# Changes to an antibody Fv against PqqD

The target was bacterial coenzyme PQQ synthesis protein D (PqqD).

Target sequence: MQTERLKTLAISDSGFIFDPSSGDTFNTNDIGIQIINLLKQGKDFNDIMDQLIEDYEVTENELEADLRDYIQTLKNYHMV

Starting Fv, numbered sequentially along each chain: VH: QVQLQESGPGLVKPSETLSLTCTVSGFPIGKVDWHWVRQAPGKGLEWLGVIDFLGDTEYNTPFTSRLTISVDTSKNQFSLKLSSVTAADTAVYYCARQSNGALDHWGQGTLVTVSS VL: EIVLTQSPDFQSVTPKEKVTITCRASQSVDDDLHWYQQKPDQSPKLLIKHASTLESGIPSRFSGSGSGTDFTLTINSLEAEDAATYYCQQSDSWPLTFGQGTKLEIK

Predicted structure:
Amino acid sequence: MQTERLKTLAISDSGFIFDPSSGDTFNTNDIGIQIINLLKQGKDFNDIMDQLIEDYEVTENELEADLRDYIQTLKNYHMV
Amino acid sequence: QVQLQESGPGLVKPSETLSLTCTVSGFPIGKVDWHWVRQAPGKGLEWLGVIDFLGDTEYNTPFTSRLTISVDTSKNQFSLKLSSVTAADTAVYYCARQSNGALDHWGQGTLVTVSS
Amino acid sequence: EIVLTQSPDFQSVTPKEKVTITCRASQSVDDDLHWYQQKPDQSPKLLIKHASTLESGIPSRFSGSGSGTDFTLTINSLEAEDAATYYCQQSDSWPLTFGQGTKLEIK
């Protein structure tokens, strides 16, 4: 998975994301920002899972599904 | 504890399909990306392709028309099929696990010889 | 495609000496550069990840440095068991590529 596109995103502390290359926008929450930052660091899916399980009270199955859906969304916007 | 083991026929006839399976133990296959790498006798390492944790694949340019990588989550396995093989495809084939871009676990390798 | 060029191709080295192997990328790979050791008839073994991070279980005589296009693997005080072929690999862009390898032999 390539993360160079993520480095070009404009991300506000409030979760507003602007892609200057496409003009697309979307909103995310604090967890979504954390996921993007971990991807920018080159973390893989398992590392992100481990970090998020430590940080939040969620089941592994719920988190896995949500994380897969979120990354698929980033792929659909061509951000990864 | 993570172990990868390649399996498949060691001899394949020219023009046929090379088929290999990597069996993964000690780690759930759907959590990271998995690679195939080969090494022709006396040569260096050549990356073939990857299947990511979402099931998407990337193939090295020379192989885009001949290579298929797939995953079977129920068996904790991923596989390689390389069609229309020639003697140039004779190599040791490795499966490998990705950790943040690096390949941190490798199978033992299996030699595949393409010969009539 | 990013070409990784290692230097030297081959080196014969006396035990306890310092060994330096270089890897040059045809364009920047940031720190997405990894080093492997391969002994005869064995699988490659990860030594260094992300230019400079030592993989768990690897002796501290191995170290890595560099960023961008110029990278170095260093073996301080070479041991006989370090006779092997060493490869760099970049993970910055598809396709993933390896250097051509550097073979170390012990005098």

Nothing here was measured; every structure and outcome is a computed prediction.

## Design 1: heavy-chain V32L/L54D/Q98N, light-chain D92Y

Computationally, the Fv carrying these changes bound less well than the starting design. Heavy-chain Leu54 had rested against target Arg68, Ile71 and Lys75, while heavy-chain Val32 and Gln98 only grazed the target, and light-chain Asp92 sat near the like-charged target Glu4. The variant could not be placed reliably. Losing leucine's nonpolar surface may have hurt, but no change was isolated.

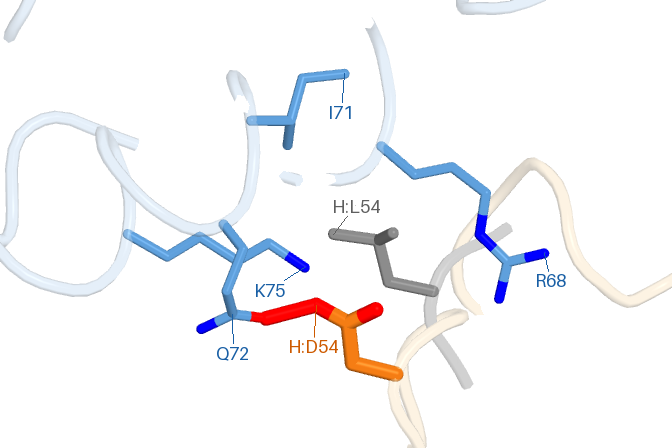
Heavy-chain L54D, with the old side chain gray, the new one orange, and target Arg68, Ile71, Gln72 and Lys75 blue. Only one of the repeated predictions is pictured each time, with dashes for its possible hydrogen bonds; only those that persist from model to model count as bonds in the text.

## Design 2: heavy-chain N100S

N100S made the predicted hold on the target neither tighter nor looser. Asn100 had hydrogen-bonded to target Asp47 and the backbone of Asp44, whereas serine bonded to the backbone of target Gly42. One small polar group apparently stood in for another, and the starting design was kept.

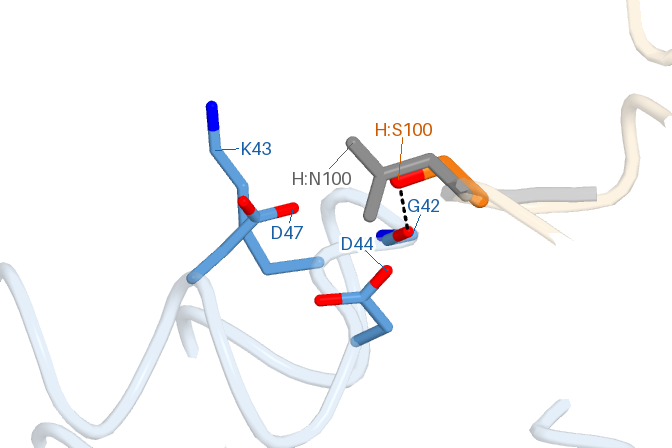
Heavy-chain N100S beside target Gly42, Asp44 and Asp47.

## Design 3: heavy-chain G30D/S99N/N100R

G30D/S99N/N100R was predicted to be unfavorable for binding and was dropped. The Gly30 backbone had bonded to target Arg68, Ser99 had brushed target Asp44, and Asn100 had bonded to target Asp44 and Asp47. Arginine might look suited to those two acids, but no dependable model of the complex emerged to explain the loss.

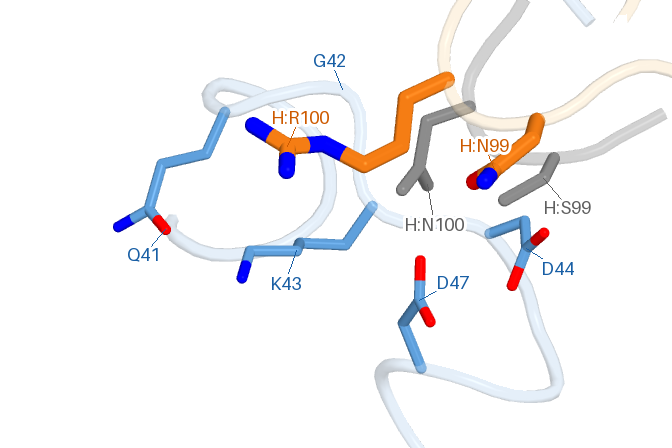
Heavy-chain S99N/N100R with target Lys43, Asp44 and Asp47.

## Design 4: heavy-chain K31S

With K31S, the modelled association seemed to hold, and the starting design stayed. Lysine's salt bridges to target Glu60 and Glu64 disappeared, as did the hydrogen bonds from heavy-chain Asn100. Serine still touched target Asn46, and its backbone bonded to target Phe45 instead of Asn46. New contacts may have compensated: heavy-chain Val32 met target Asp44, and heavy-chain Asp33 met target Met1.

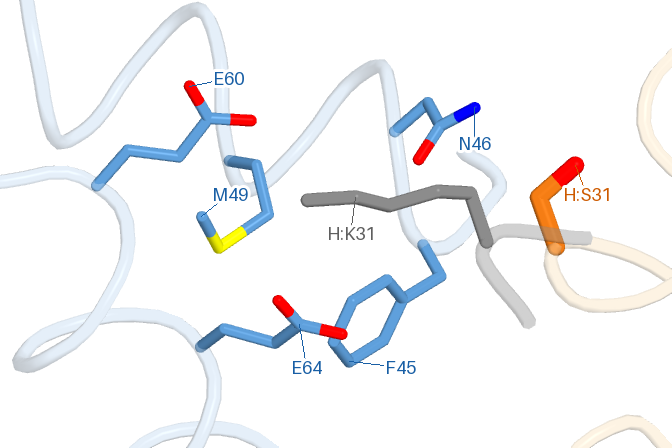
Heavy-chain K31S among target Phe45, Asn46, Glu60 and Glu64.

## Design 5: heavy-chain F53P

Predicted affinity after F53P stood level with that of the starting design, so the change was not kept. Phe53 had lain against target Met1, Phe45 and Ile71. Proline retained only Phe45 and the backbone hydrogen bond to target Arg68, while heavy-chain Leu54 picked up target Gln72. The aromatic ring therefore seemed dispensable.

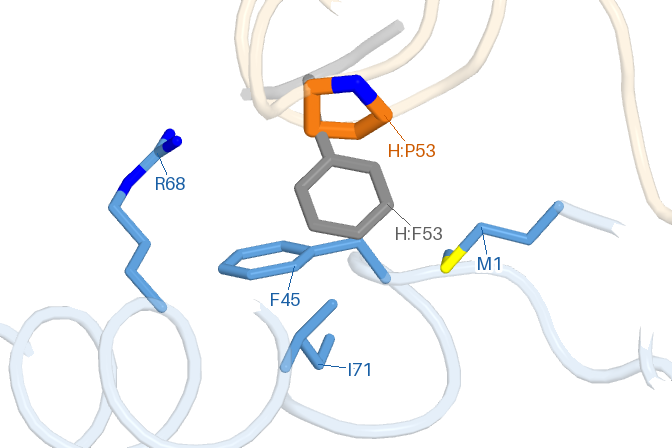
Heavy-chain F53P with target Met1, Phe45, Arg68 and Ile71.

## Design 6: heavy-chain K31R

K31R brought a predicted gain in complex formation and was carried forward. Arginine preserved lysine's contacts with target Phe45, Asn46, Glu60 and Glu64. It also reached target Met49, made another hydrogen bond to Asn46 and formed a salt bridge with Asp50. Its longer reach and extra hydrogen-bond donors probably suited this acidic patch.

Elsewhere, light-chain Asp92 no longer sat close to target Glu4, although heavy-chain Leu54 lost its packing against target Lys75, as did light-chain Trp94 against target Gln2.

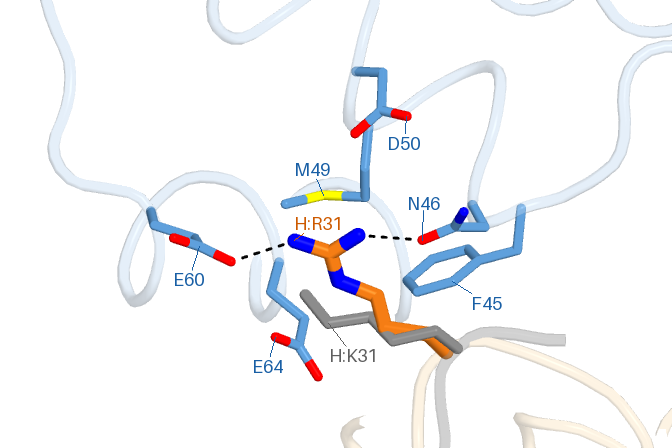
Heavy-chain K31R among target Asn46, Met49, Asp50, Glu60 and Glu64.

## Design 7: heavy-chain G30R

In the calculations, the Fv carrying G30R bound better than the best design so far and replaced it. The backbone hydrogen bond to target Arg68 survived, and the new side chain lay against that same residue. This brought two positive charges together, but arginines can pack side by side, and the added contact may have outweighed the repulsion.

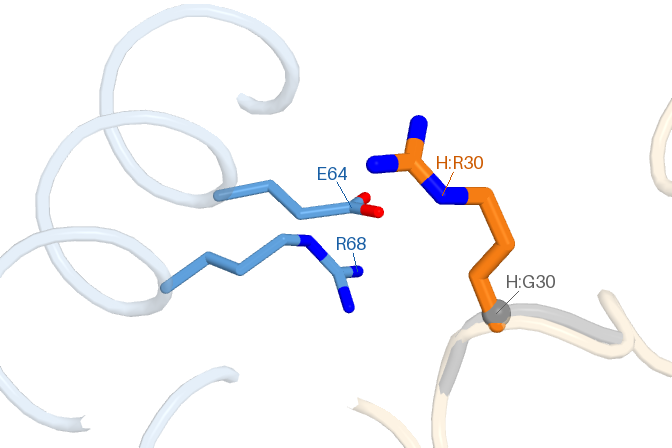
Heavy-chain G30R beside target Glu64 and Arg68.

## Design 8: heavy-chain R30Y/R31F/L54N

R30Y/R31F/L54N left the predicted hold far looser and was discarded. It removed both arginines, including the charge that had paired with target Asp50, Glu60 and Glu64, along with the leucine touching target Arg68 and Gln72. Disturbing so much at once was a plausible cause, but the new contacts could not be modelled with confidence.

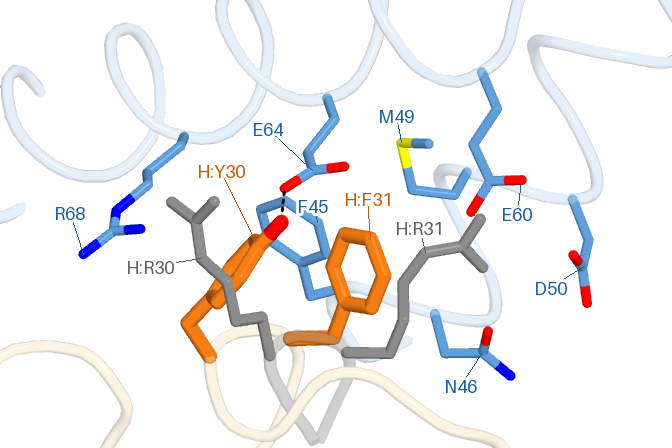
Heavy-chain R30Y/R31F with target Asp50, Glu60, Glu64 and Arg68.

## Design 9: heavy-chain R31L/Q98E/N100Q, light-chain D92Y

This set had no clear effect on predicted binding and was not adopted. In the heavy chain, Leu31 still leaned on target Phe45 and Asn46 but lost arginine's hydrogen bonds and salt bridges. Gln100 kept contact with target Asp44 and Asp47, and Arg30 shifted its packing from target Arg68 to Glu64. Heavy-chain Glu98 and light-chain Tyr92 hardly reached the target. The contacts did not explain why so many polar interactions could be spared.

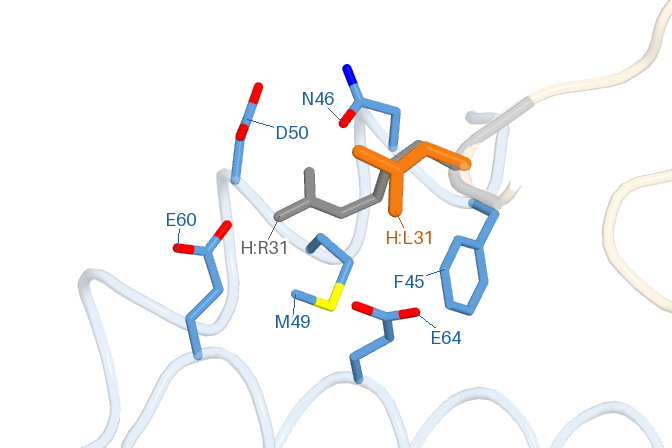
Heavy-chain R31L among target Phe45, Asn46, Glu60 and Glu64.

## Design 10: heavy-chain R30G/D52L/L54I

With R30G/D52L/L54I, the computed association seemed to deteriorate, and the set was dropped. The Fv sat differently on the target. Gly30 made no lasting contact, Leu52 met target Tyr77, and position 54 moved from target Arg68 and Gln72 to Asn27, Thr28 and Tyr70. Losing the Asp52 salt bridge to target Lys75 may have helped dislodge it.

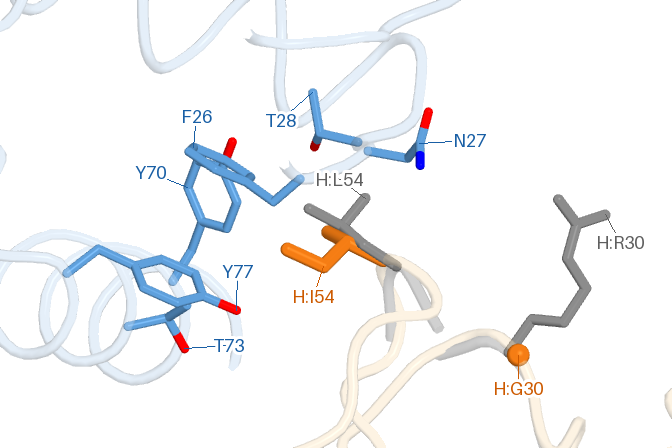
Heavy-chain R30G/L54I near target Asn27, Thr28 and Tyr70, with the old binder laid onto the new pose.

## Design 11: heavy-chain R30Y/R31K/F53P, light-chain D92L

Expected affinity after these changes stood far below that of the best design so far, which was retained. The replaced heavy-chain residues had engaged target Phe45, Arg68 and the acidic patch, and the light-chain Asp92 backbone had bonded to target Gln2. No trustworthy placement emerged. Heavy-chain Lys31 and Pro53 had been tolerated together earlier, and Design 8 also carried heavy-chain Tyr30, making the tyrosine a suspect, though an unproven one.

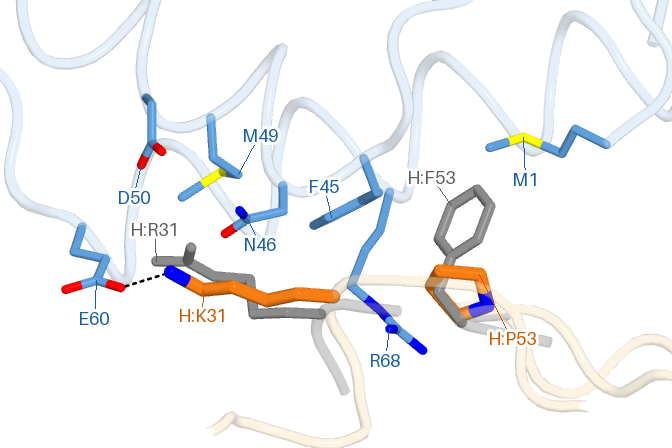
Heavy-chain R31K/F53P with target Met1, Phe45, Asn46 and Arg68.

## Design 12: light-chain W94Y

W94Y produced a gain in modelled complex formation and was kept. Tryptophan had only skimmed target Met1, whereas tyrosine bonded to its backbone and nestled against both Met1 and Gln2. A smaller ring with a hydroxyl probably fitted the target's N-terminus better.

Heavy-chain Asp33 and Asp52 also gained contacts with target Met1. A few interactions lapsed, including the salt bridge from heavy-chain Arg31 to target Asp50.

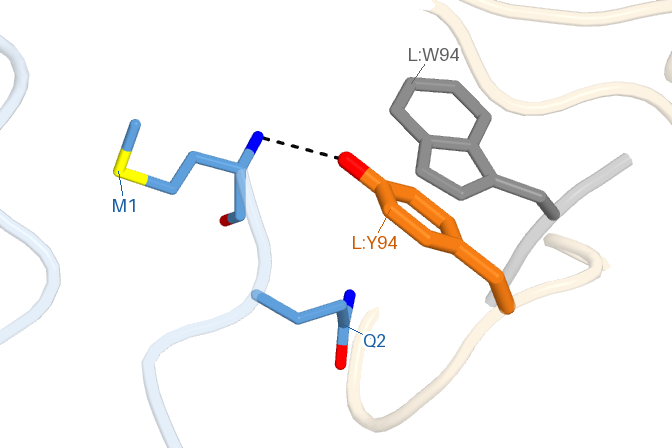
Light-chain W94Y beside target Met1 and Gln2.

## Design 13: heavy-chain F53V/N100E, light-chain D92L

Computationally, this Fv bound more favorably than the best design so far and took its place. Heavy-chain Val53 kept the contacts with target Phe45 and Arg68. Heavy-chain Glu100 formed a salt bridge with target Lys43, at the price of lying near the like-charged Asp47. Light-chain Leu92 made little contact but removed a negative charge beside target Glu4, and heavy-chain Arg30 gained a salt bridge to target Glu64. Better overall charge matching may have helped, though no single change could be credited.

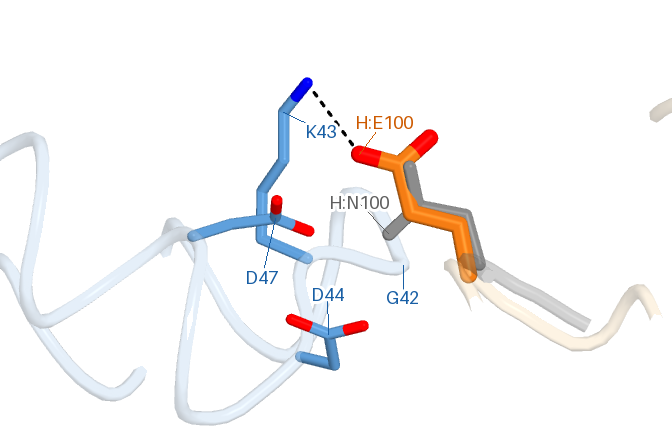
Heavy-chain N100E with target Lys43, Asp44 and Asp47.

## Design 14: heavy-chain I29V, light-chain D30S/D32L/E55Q

These changes tightened the predicted hold, and all were carried forward. Light-chain Leu32 settled against target Glu4, where aspartate had made no stable contact, while light-chain Ser30 gave up a salt bridge to target Lys7. Heavy-chain position 29 and light-chain position 55 had no persistent target contact before or after. Added packing and less negative charge near target Glu4 offered a possible explanation for the joint gain.

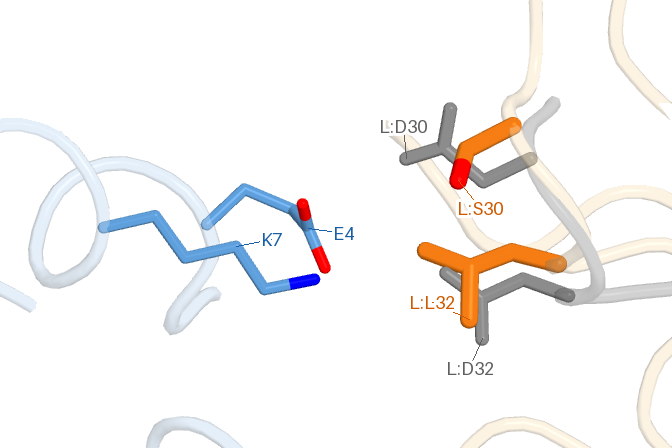
Light-chain D30S/D32L beside target Glu4 and Lys7.

## Design 15: heavy-chain R30K

R30K was essentially neutral for predicted binding, so arginine stayed. Lysine reproduced the packing and salt bridge with target Glu64 and the backbone bond to target Arg68, without crowding the latter's charge. Either long, positive side chain seemed to serve.

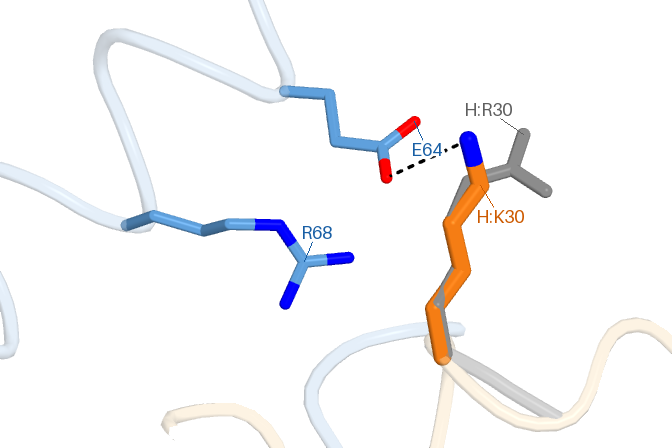
Heavy-chain R30K beside target Glu64 and Arg68.

## Design 16: light-chain L32E

With L32E, the modelled association seemed to weaken, and leucine was retained. Glutamate lost the packing against target Glu4, and heavy-chain Val32 drew away from target Asp44. Like the original aspartate, it found no stable partner, plausibly because target Glu4 repelled it.

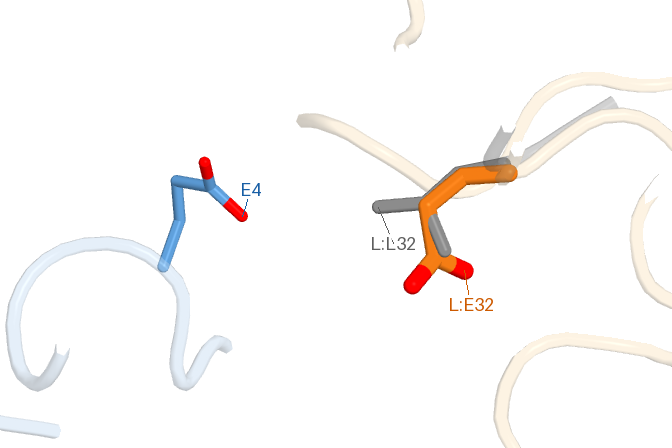
Light-chain L32E with target Glu4.

## The resulting Fv

The overall best was Design 14, predicted to bind far better than the start, with a confidently modelled interface. It carried heavy-chain I29V/G30R/K31R/F53V/N100E and light-chain D30S/D32L/E55Q/D92L/W94Y.

Final sequence: VH: QVQLQESGPGLVKPSETLSLTCTVSGFPVRRVDWHWVRQAPGKGLEWLGVIDVLGDTEYNTPFTSRLTISVDTSKNQFSLKLSSVTAADTAVYYCARQSEGALDHWGQGTLVTVSS VL: EIVLTQSPDFQSVTPKEKVTITCRASQSVSDLLHWYQQKPDQSPKLLIKHASTLQSGIPSRFSGSGSGTDFTLTINSLEAEDAATYYCQQSLSYPLTFGQGTKLEIK

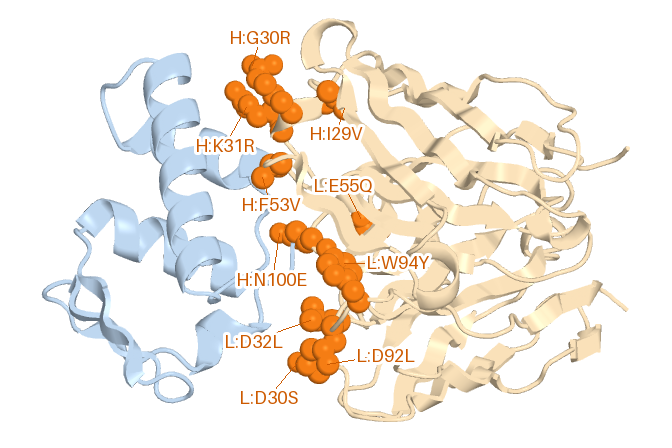
The whole final complex, with the target pale blue, the Fv pale orange and side chains that differ from the start as orange spheres.

## What PqqD wanted from a binder

On the heavy chain, the predictions favored arginine at 31, facing target Phe45, Asn46, Glu60 and Glu64, although uncharged residues were tolerated in some settings. They favored arginine or lysine at 30, beside target Glu64 and Arg68. Position 53 could be small and nonpolar while keeping its backbone bond to target Arg68, and position 100 accepted several polar side chains, including glutamate near target Lys43. The best design also retained Leu54 against the target helix spanning Arg68 to Lys75, with Asp52 and Asp56 paired to that lysine.

On the light chain, the predictions favored tyrosine at 94 against target Met1 and Gln2, and leucine at 32 against target Glu4. Leucine at 92 also fitted there, but was never tested alone.

The clearest thing to avoid was an acid at light-chain 32. Tyrosine or aspartate at heavy-chain 30, and replacements of heavy-chain Asp52 or Leu54, appeared only in designs predicted to bind worse, though always alongside other changes.